# Reshaping a minibinder against a Zn-ribbon OB-fold protein

The target, a Zn-ribbon domain-containing OB-fold protein from Roseobacteraceae: MKRQVNLDYTLGAGWLTPWLDGLRDGKAVASTCTACDTAHFPPLRACPTCRQNTDGWRTLNGTAKVLFRTNGTDGDIAMVQFDGATNACITRADTLPEGTTRCALTTSTDDPPTPTLKAEPTP

The starting minibinder, 86 residues long: GEEVHIIFTGKDALLLFQILINEAILEESIEIALPDEPDVEVRVYEVYAEDGELVIEAEDEKGRRYTLRIRIKKNGEVVVRLEIED

The two are predicted to dock like this:
């Protein structure tokens, strides 16, 4: 049996504003849990360890490890973990050369902004 | 088995998906809420990527298997193919 469900949401910025502003500036702004000493990118409103609300924001250095990558006719996807974050980010990888194992956040020009990746600059 | 296509549309589709799926993977649990059916909570046991898709394998408390195959289209739509084992 096959069926299709369409979802059309508009996300209110509200609490997410620091994250979205960071994406526009190419900054990896992460939510934090001070009690657990963790940071989350994408942000989490509740700490996954202690379940209390996250209590602040921290700008990570913006570099990340590519955990998984796949290429497809509809587009490329990567799952990456930003250095200093305990969670993973899943986003488009169309801007990453094949074989990339490390990447960095770059400025998003999308409206609304989305996590946009580039290959990590060589030292 | 059953196959359900869930399509996230609108300008915020990718952002909403990133928030929801990241929480689900981190907690290893997904709540599946389909129209006209009871909600089902499934436990994630495998996540991998292949053939242009992110693949999530999960099962409910009765051992019924659910496979989610996720594509992010160039136009910003997120397509989730949900395959439910008999």
């Amino acid at each position: 049996m096959k069926r299709q469900v369409n979802l059309d949401y508009t996300l209110g910025a509200g609490w997410l504003t620091p994250w979205l502003d960071g994406l526009r500036d190419g900054k990896a702004v992460a939510s934090t849990c001070t009690a657990c000493d963790t940071a989350h990118f994408p942000p989490l409103r509740a700490c996954p360890t202690c379940r209390q609300n996250t209590d602040g924001w921290r700008t990570l250095n913006g570099t990340a490890k590519v955990l998984f990558r796949t290429n497809g006719t509809d587009g490329d996807i990567a799952m990456v973990q930003f250095d200093g974050a305990t969670n993973a980010c899943i986003t488009r990888a169309d801007t990453l050369p094949e074989g990339t194992t490390r990447c960095a956040l770059t400025t998003s020009t999308d409206d609304p902004p989305t996590p946009t990746l580039k290959a990590e600059p060589t030292p | 088995g059953e196959e359900v296509h869930i399509i996230f549309t609108g300008k915020d589709a990718l952002l909403l998906f990133q928030i929801l799926i990241n929480e689900a993977i981190l907690e290893e649990s997904i709540e599946i809420a389909l129209p006209d059916e009871p909600d089902v909570e499934v436990r994630v046991y495998e996540v991998y990527a292949e053939d242009g898709e992110l693949v999530i394998e999960a099962e409910d408390e009765k051992g019924r298997r659910y496979t989610l195959r996720i594509r992010i289209k160039k136009n910003g739509e997120v397509v989730v193919r949900l395959e439910i084992e008999d």

The binder's first strand paired with the target's N-terminal strand, from Met1 to Leu7, through backbone hydrogen bonds. Its helix lay across a largely nonpolar target surface that included Leu11, Leu16, Trp19 and Pro112. Its later strands and loops met the target around Phe68, Thr70, Ile77 and Ile90.

All structures and outcomes described here were predicted by a model, and none came from an experiment. Each trial applied its swaps to the best design so far and was compared with that design.

## The paired strands and their surroundings

Trial 1, E3D/D51E, left predicted binding about the same. Binder position 3, in the first strand, still hydrogen-bonded to target Met1 and Arg3 and touched Lys2, while binder loop position 51 kept its bond to target Thr70. These bonds used the binder's backbone, which may explain why the length of either acidic side chain mattered little. Neither swap was kept.

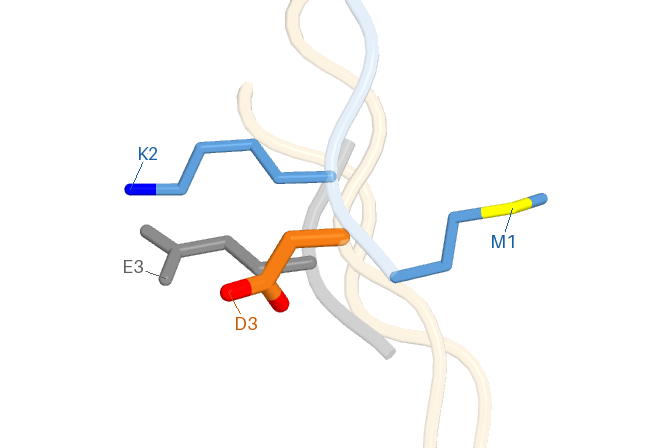
E3D beside target Met1 and Lys2, with the old side chain in gray, the new one in orange and target residues in blue. The close-ups each come from a single predicted structure, whose polar contacts are dashed; the description keeps to bonds found in a majority of the models.

Trial 2 tried L16Y/K74N, with no clear change in predicted binding. In the binder's helix, Tyr16 retained leucine's contact with target Tyr9 and also reached Leu11. Binder Asn74, in a loop, preserved the backbone bond to target Asp74 but no longer touched Gly75. The starting design stayed in place.

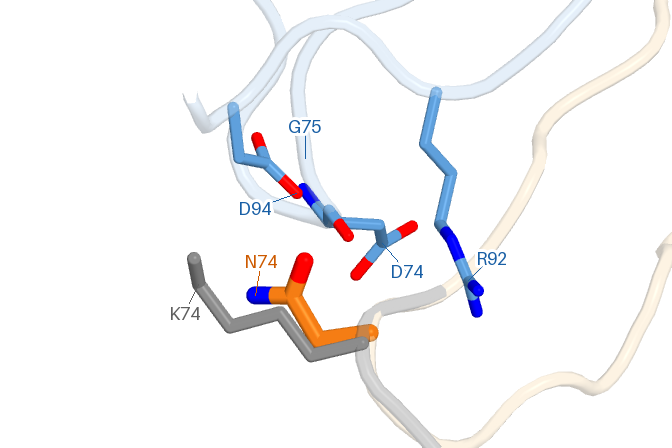
K74N with target Asp74, Gly75, Arg92 and Asp94.

In trial 3, E3K/I6S was predicted to bind about as well as the start and was not adopted. Binder Glu3 had paired with the target strand, and Ile6 had rested against target Leu7. The variant could not be placed reliably, so it offered little evidence on how a reversed charge and a small polar side chain would be accommodated.

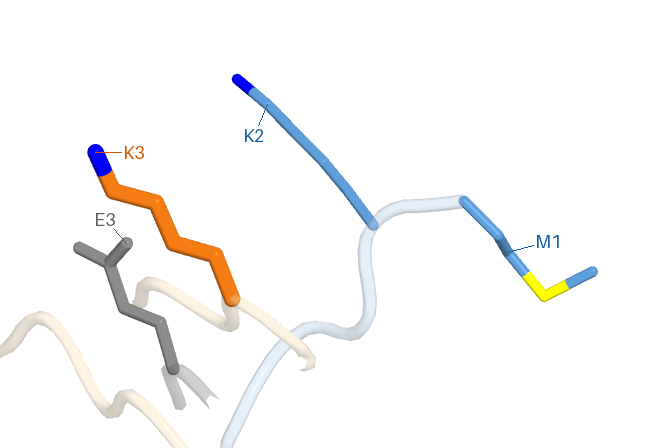
E3K near target Met1 and Lys2.

Trial 4, F8W/K11Y, brought neither a predicted gain nor a loss. Binder Trp8 leaned on target Leu7 as phenylalanine had. In the following loop, binder Tyr11 kept lysine's contact with target Pro112, and also touched Asp111 and hydrogen-bonded to its backbone. The added contacts gave no evident advantage, and both swaps were dropped.

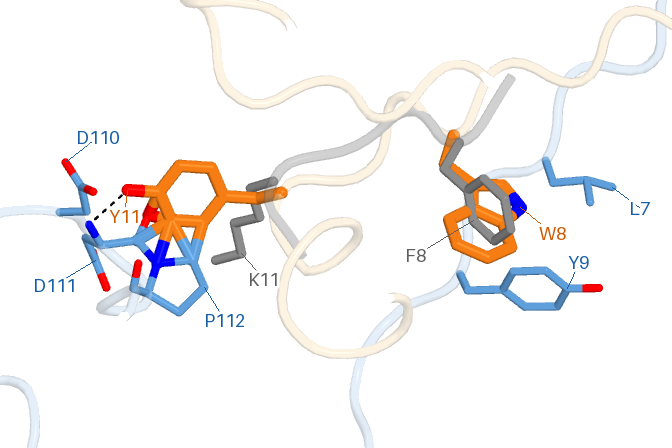
F8W/K11Y among target Leu7, Tyr9, Asp110, Asp111 and Pro112.

Predicted binding also held steady with I7V/E50R in trial 5. Valine, which like isoleucine is beta-branched and suits a strand, preserved the contact with target Gln4 and the backbone bonds to Val5 and Leu7. Binder position 50, in the third strand, only grazed target Thr70 whichever charge it carried. The pair was set aside.

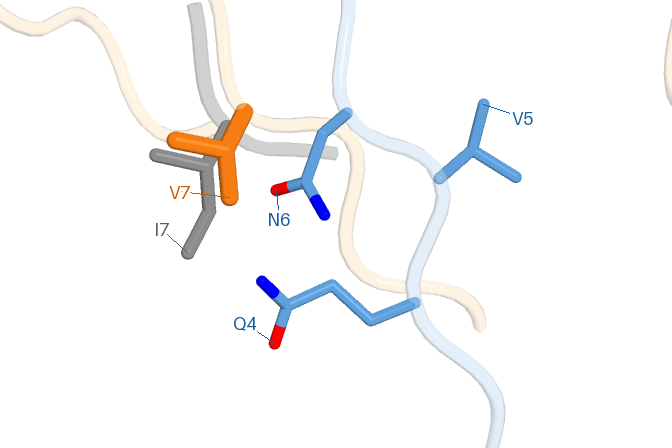
I7V alongside target Gln4, Val5 and Asn6.

Trial 6, G1Q/V4P, was predicted to diminish binding and was rejected. Binder Gly1 had formed a backbone bond with target Met1, and Val4 had lain against target Arg3. Proline lacks an amide hydrogen and restricts the backbone, so it may have distorted the pairing strand. However, the variant's placement was uncertain, and the glutamine could also have contributed.

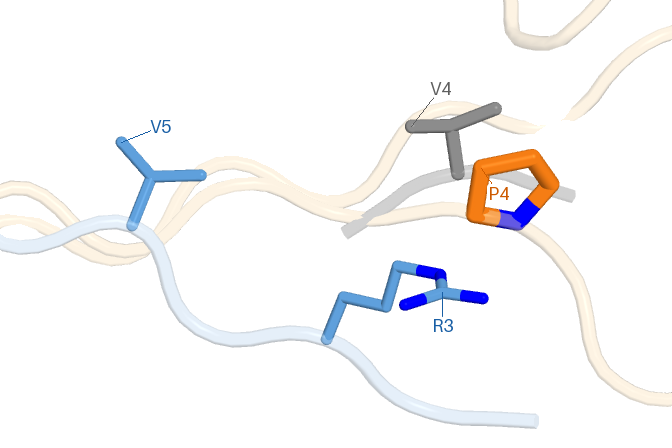
V4P next to target Arg3 and Val5.

With K11R/L16F, trial 7 was essentially neutral for predicted binding. Binder Arg11 touched target Pro112 as lysine had, and Phe16 spanned target Tyr9 and Leu11 where leucine had met only Tyr9. Binder Thr9 also gained a backbone bond to target Tyr9. As in trial 2, a ring at position 16 widened the contact without apparent benefit, and nothing was carried forward.

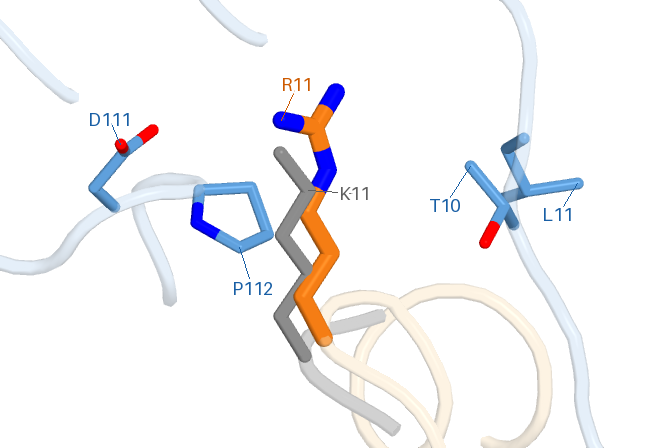
K11R with target Thr10, Leu11, Asp111 and Pro112.

Trial 8, I6F/A49I, gave a predicted loss and was discarded. Binder Ile6 had contacted target Leu7, while Ala49, in the third strand, had sat against target Phe68 and Thr70. Both swaps added bulk, making crowding a plausible cause, but there was no dependable model of the new complex to show it.

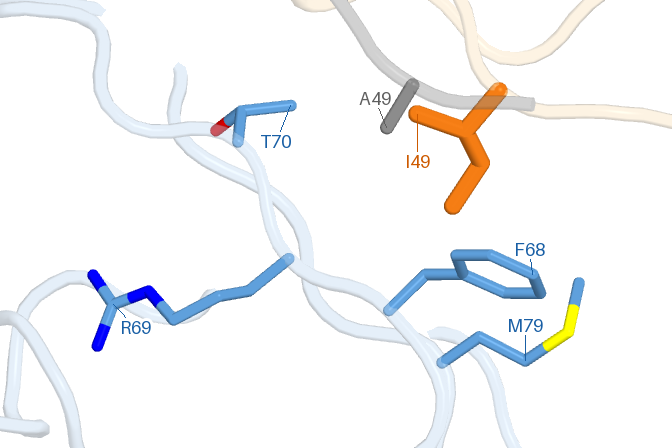
A49I facing target Phe68, Arg69, Thr70 and Met79.

## The helix and the loop before it

In trial 9, F17P/E50S made no appreciable difference to predicted binding and was not retained. Binder Phe17 had only brushed target Ile90, and proline made no lasting contact; Ser50, like glutamate, hardly reached target Thr70. Nearby contacts shuffled, with binder Leu15 trading target Leu20 for Leu16. Proline usually strains a helix, and the contacts did not explain its apparent tolerance here.

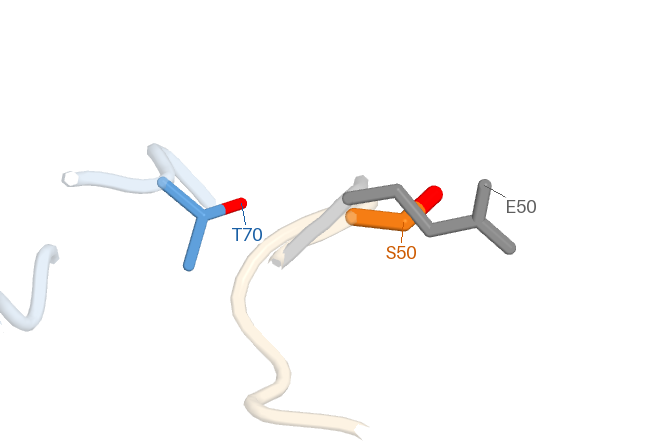
E50S beside target Thr70.

Trial 10, D12Y/N22S, was predicted to bind far better and became the best design so far. In the loop before the helix, binder Asp12 had touched target Thr10 and Leu11 and hydrogen-bonded to the Leu11 backbone. Tyr12 instead lay against target Leu11 and Pro112, nonpolar partners well suited to an aromatic ring.

Within the helix, binder Asn22 had simply rested on target Asn87. The smaller Ser22 hydrogen-bonded to target Asn87 and the backbone of Ala88, and touched Pro42. Elsewhere, binder Ile25 met target Met79, and the backbones of binder Thr9 and Ile72 bonded to target Tyr9 and Arg92, respectively, although binder Leu15 lost target Leu20. Such widespread changes suggested a better seating of the whole binder, but neither swap was tested alone, so the credit belonged to the pair.

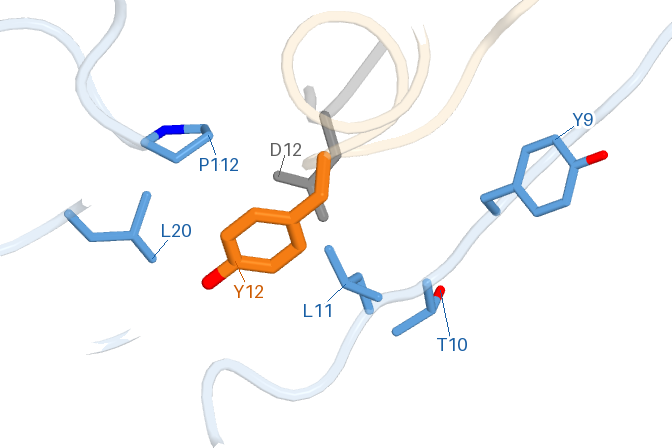
D12Y amid target Tyr9, Thr10, Leu11, Leu20 and Pro112.

Trial 11 applied Y12L/L15V to this new design and produced a large predicted loss. Binder Leu12 still reached target Leu11 and Pro112, while Val15 kept target Trp19 but exchanged Pro112 for Leu20. Binder Lys11 lost its salt bridge to target Asp111 and its contact with Pro112, and binder Ile19 parted from target Trp19. Together, the smaller side chains probably filled this surface less well. Tyr12 and Leu15 stayed.

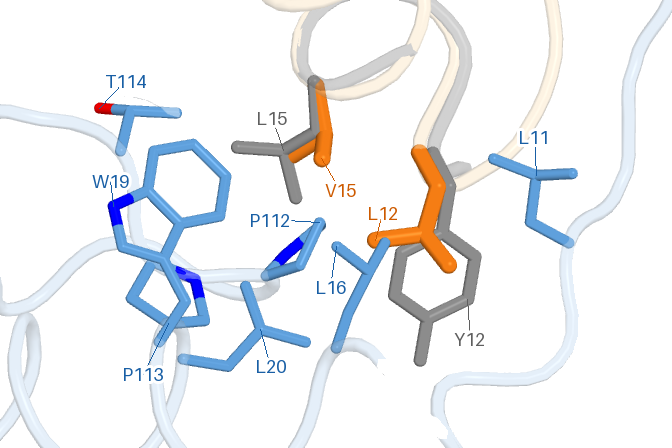
Y12L/L15V with target Leu11, Leu16, Trp19, Leu20 and Pro112 to Thr114.

For E2R/E27D in trial 12, predicted binding was roughly unchanged. Binder Asp27 formed a salt bridge with target Arg51, where Glu27 had merely skimmed Pro48. Binder Arg2 gave up glutamate's salt bridge to target Arg3 and its contact with Met1. The strand pairing also shifted, with binder His5 now bonding to target Met1 and Ile7 to target Arg3. Gains and losses may have cancelled, and neither swap was kept.

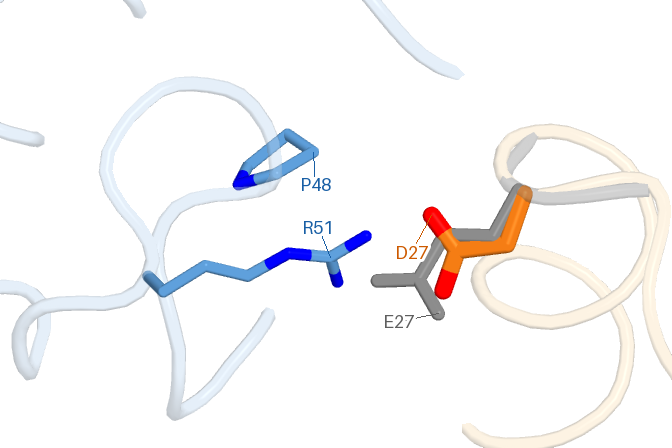
E27D near target Pro48 and Arg51.

## The third and fourth strands

Trial 13, Y48R/L54I, was predicted to boost binding and became the best design so far. In the binder's fourth strand, Leu54 had touched target Ile90, whereas Ile54 reached both Ile77 and Ile90. In the third, Tyr48 had made no persistent contact, and Arg48 only just met target Phe68. Binder Ala49 also gained target Arg69, and binder Ile72 gained target Ile90. Isoleucine's shape and preference for strands may have improved the fit, though a contribution from arginine could not be excluded.

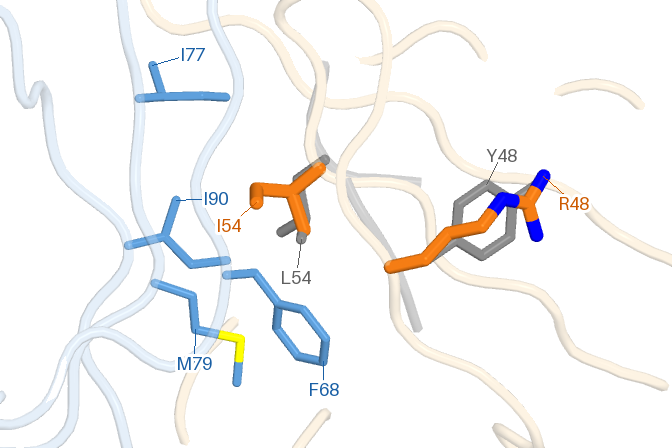
Y48R/L54I with target Phe68, Ile77, Met79 and Ile90.

## The middle of the helix

In trial 14, L20S/A24I was predicted to bind far worse and was rejected. Neither helix position held a stable contact with the target before or after, so the interface contacts did not explain the result. Removing a nonpolar side chain and enlarging a small one might have disturbed the binder's own fold.

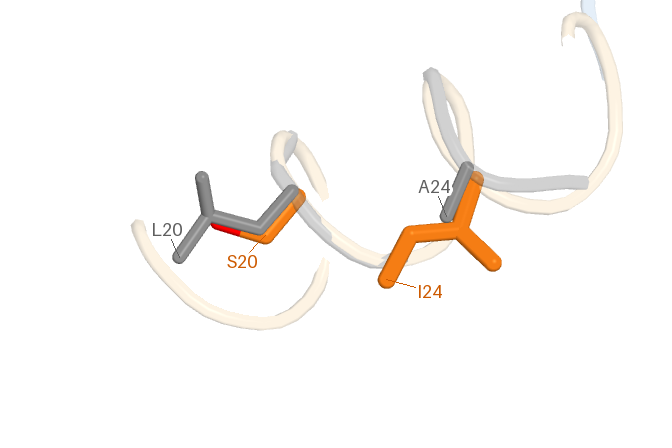
L20S/A24I, with no target residue close enough to be drawn.

Trial 15, A24I/D36N, led to a predicted loss and was also dropped. The helix and loop positions involved both lacked steady target contacts, with either side chain. Farther away, binder Lys74 moved from the like-charged target Arg92 to Asp74, hardly an obvious penalty. A24I had now appeared in two losing pairs, which made it a suspect without isolating its effect.

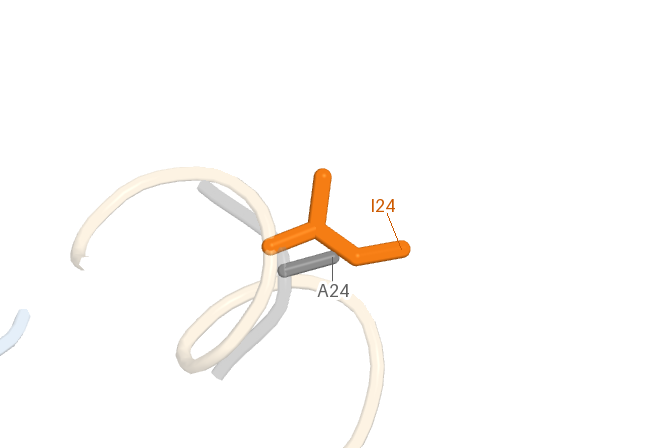
A24I, with no target residue within drawing distance.

Trial 16, H5N/I19L, was predicted to diminish binding. In the first strand, binder Asn5 kept the backbone bonds to target Arg3 and Val5 and the contact with Gln4, but lost histidine's contact with Lys2, which binder Glu3 picked up. In the helix, Leu19 retained target Leu16 and Trp19 and added Pro43. These modest changes offered no clear cause for the loss, and the swaps were not adopted.

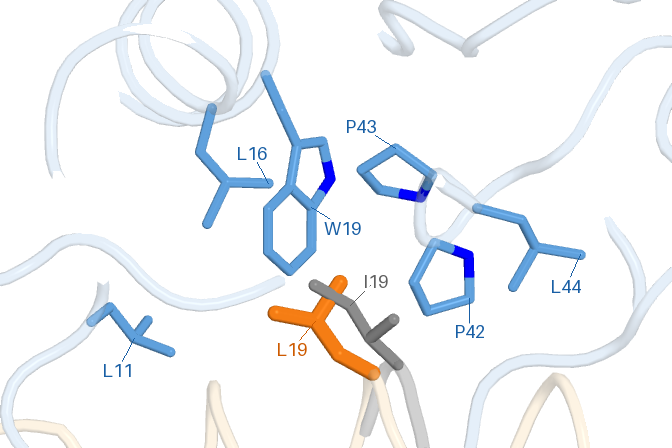
I19L among target Leu11, Leu16, Trp19, Pro42, Pro43 and Leu44.

## The interface as a whole

The best design overall carried D12Y/N22S/Y48R/L54I. It was predicted to bind far better than the start, with a confidently modelled interface.

Its sequence: GEEVHIIFTGKYALLLFQILISEAILEESIEIALPDEPDVEVRVYEVRAEDGEIVIEAEDEKGRRYTLRIRIKKNGEVVVRLEIED

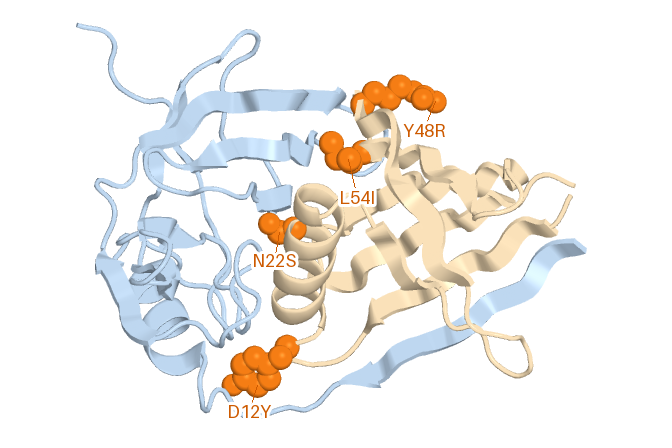
The final complex, with the target in pale blue, the binder in pale orange and the side chains changed from the start as orange spheres.

Along the target's N-terminal strand, the predictions favored regular backbone pairing through binder positions 1 to 9, with strand-compatible side chains. On the nonpolar surface of target Leu11, Trp19 and Pro112, they favored aromatic Tyr12 with aliphatic Leu15 and Ile19 on the binder. These went together with a small hydrogen-bonding Ser22 beside target Asn87 and Ala88. Against target Phe68, Ile77 and Ile90, the preferred binder combination was a small Ala49 and a branched, nonpolar Ile54, accompanied by Arg48.

Charge changes at the rim and rings at binder position 16 brought no predicted gain in the pairs tried. Since swaps always came in pairs, the features to avoid remained inferences: proline within the pairing strand, extra bulk at positions 6 and 49, smaller side chains at 12 and 15, and Asn5 combined with Leu19. The predictions also favored leaving binder Leu20 and Ala24 alone, even though neither made steady contact with the target.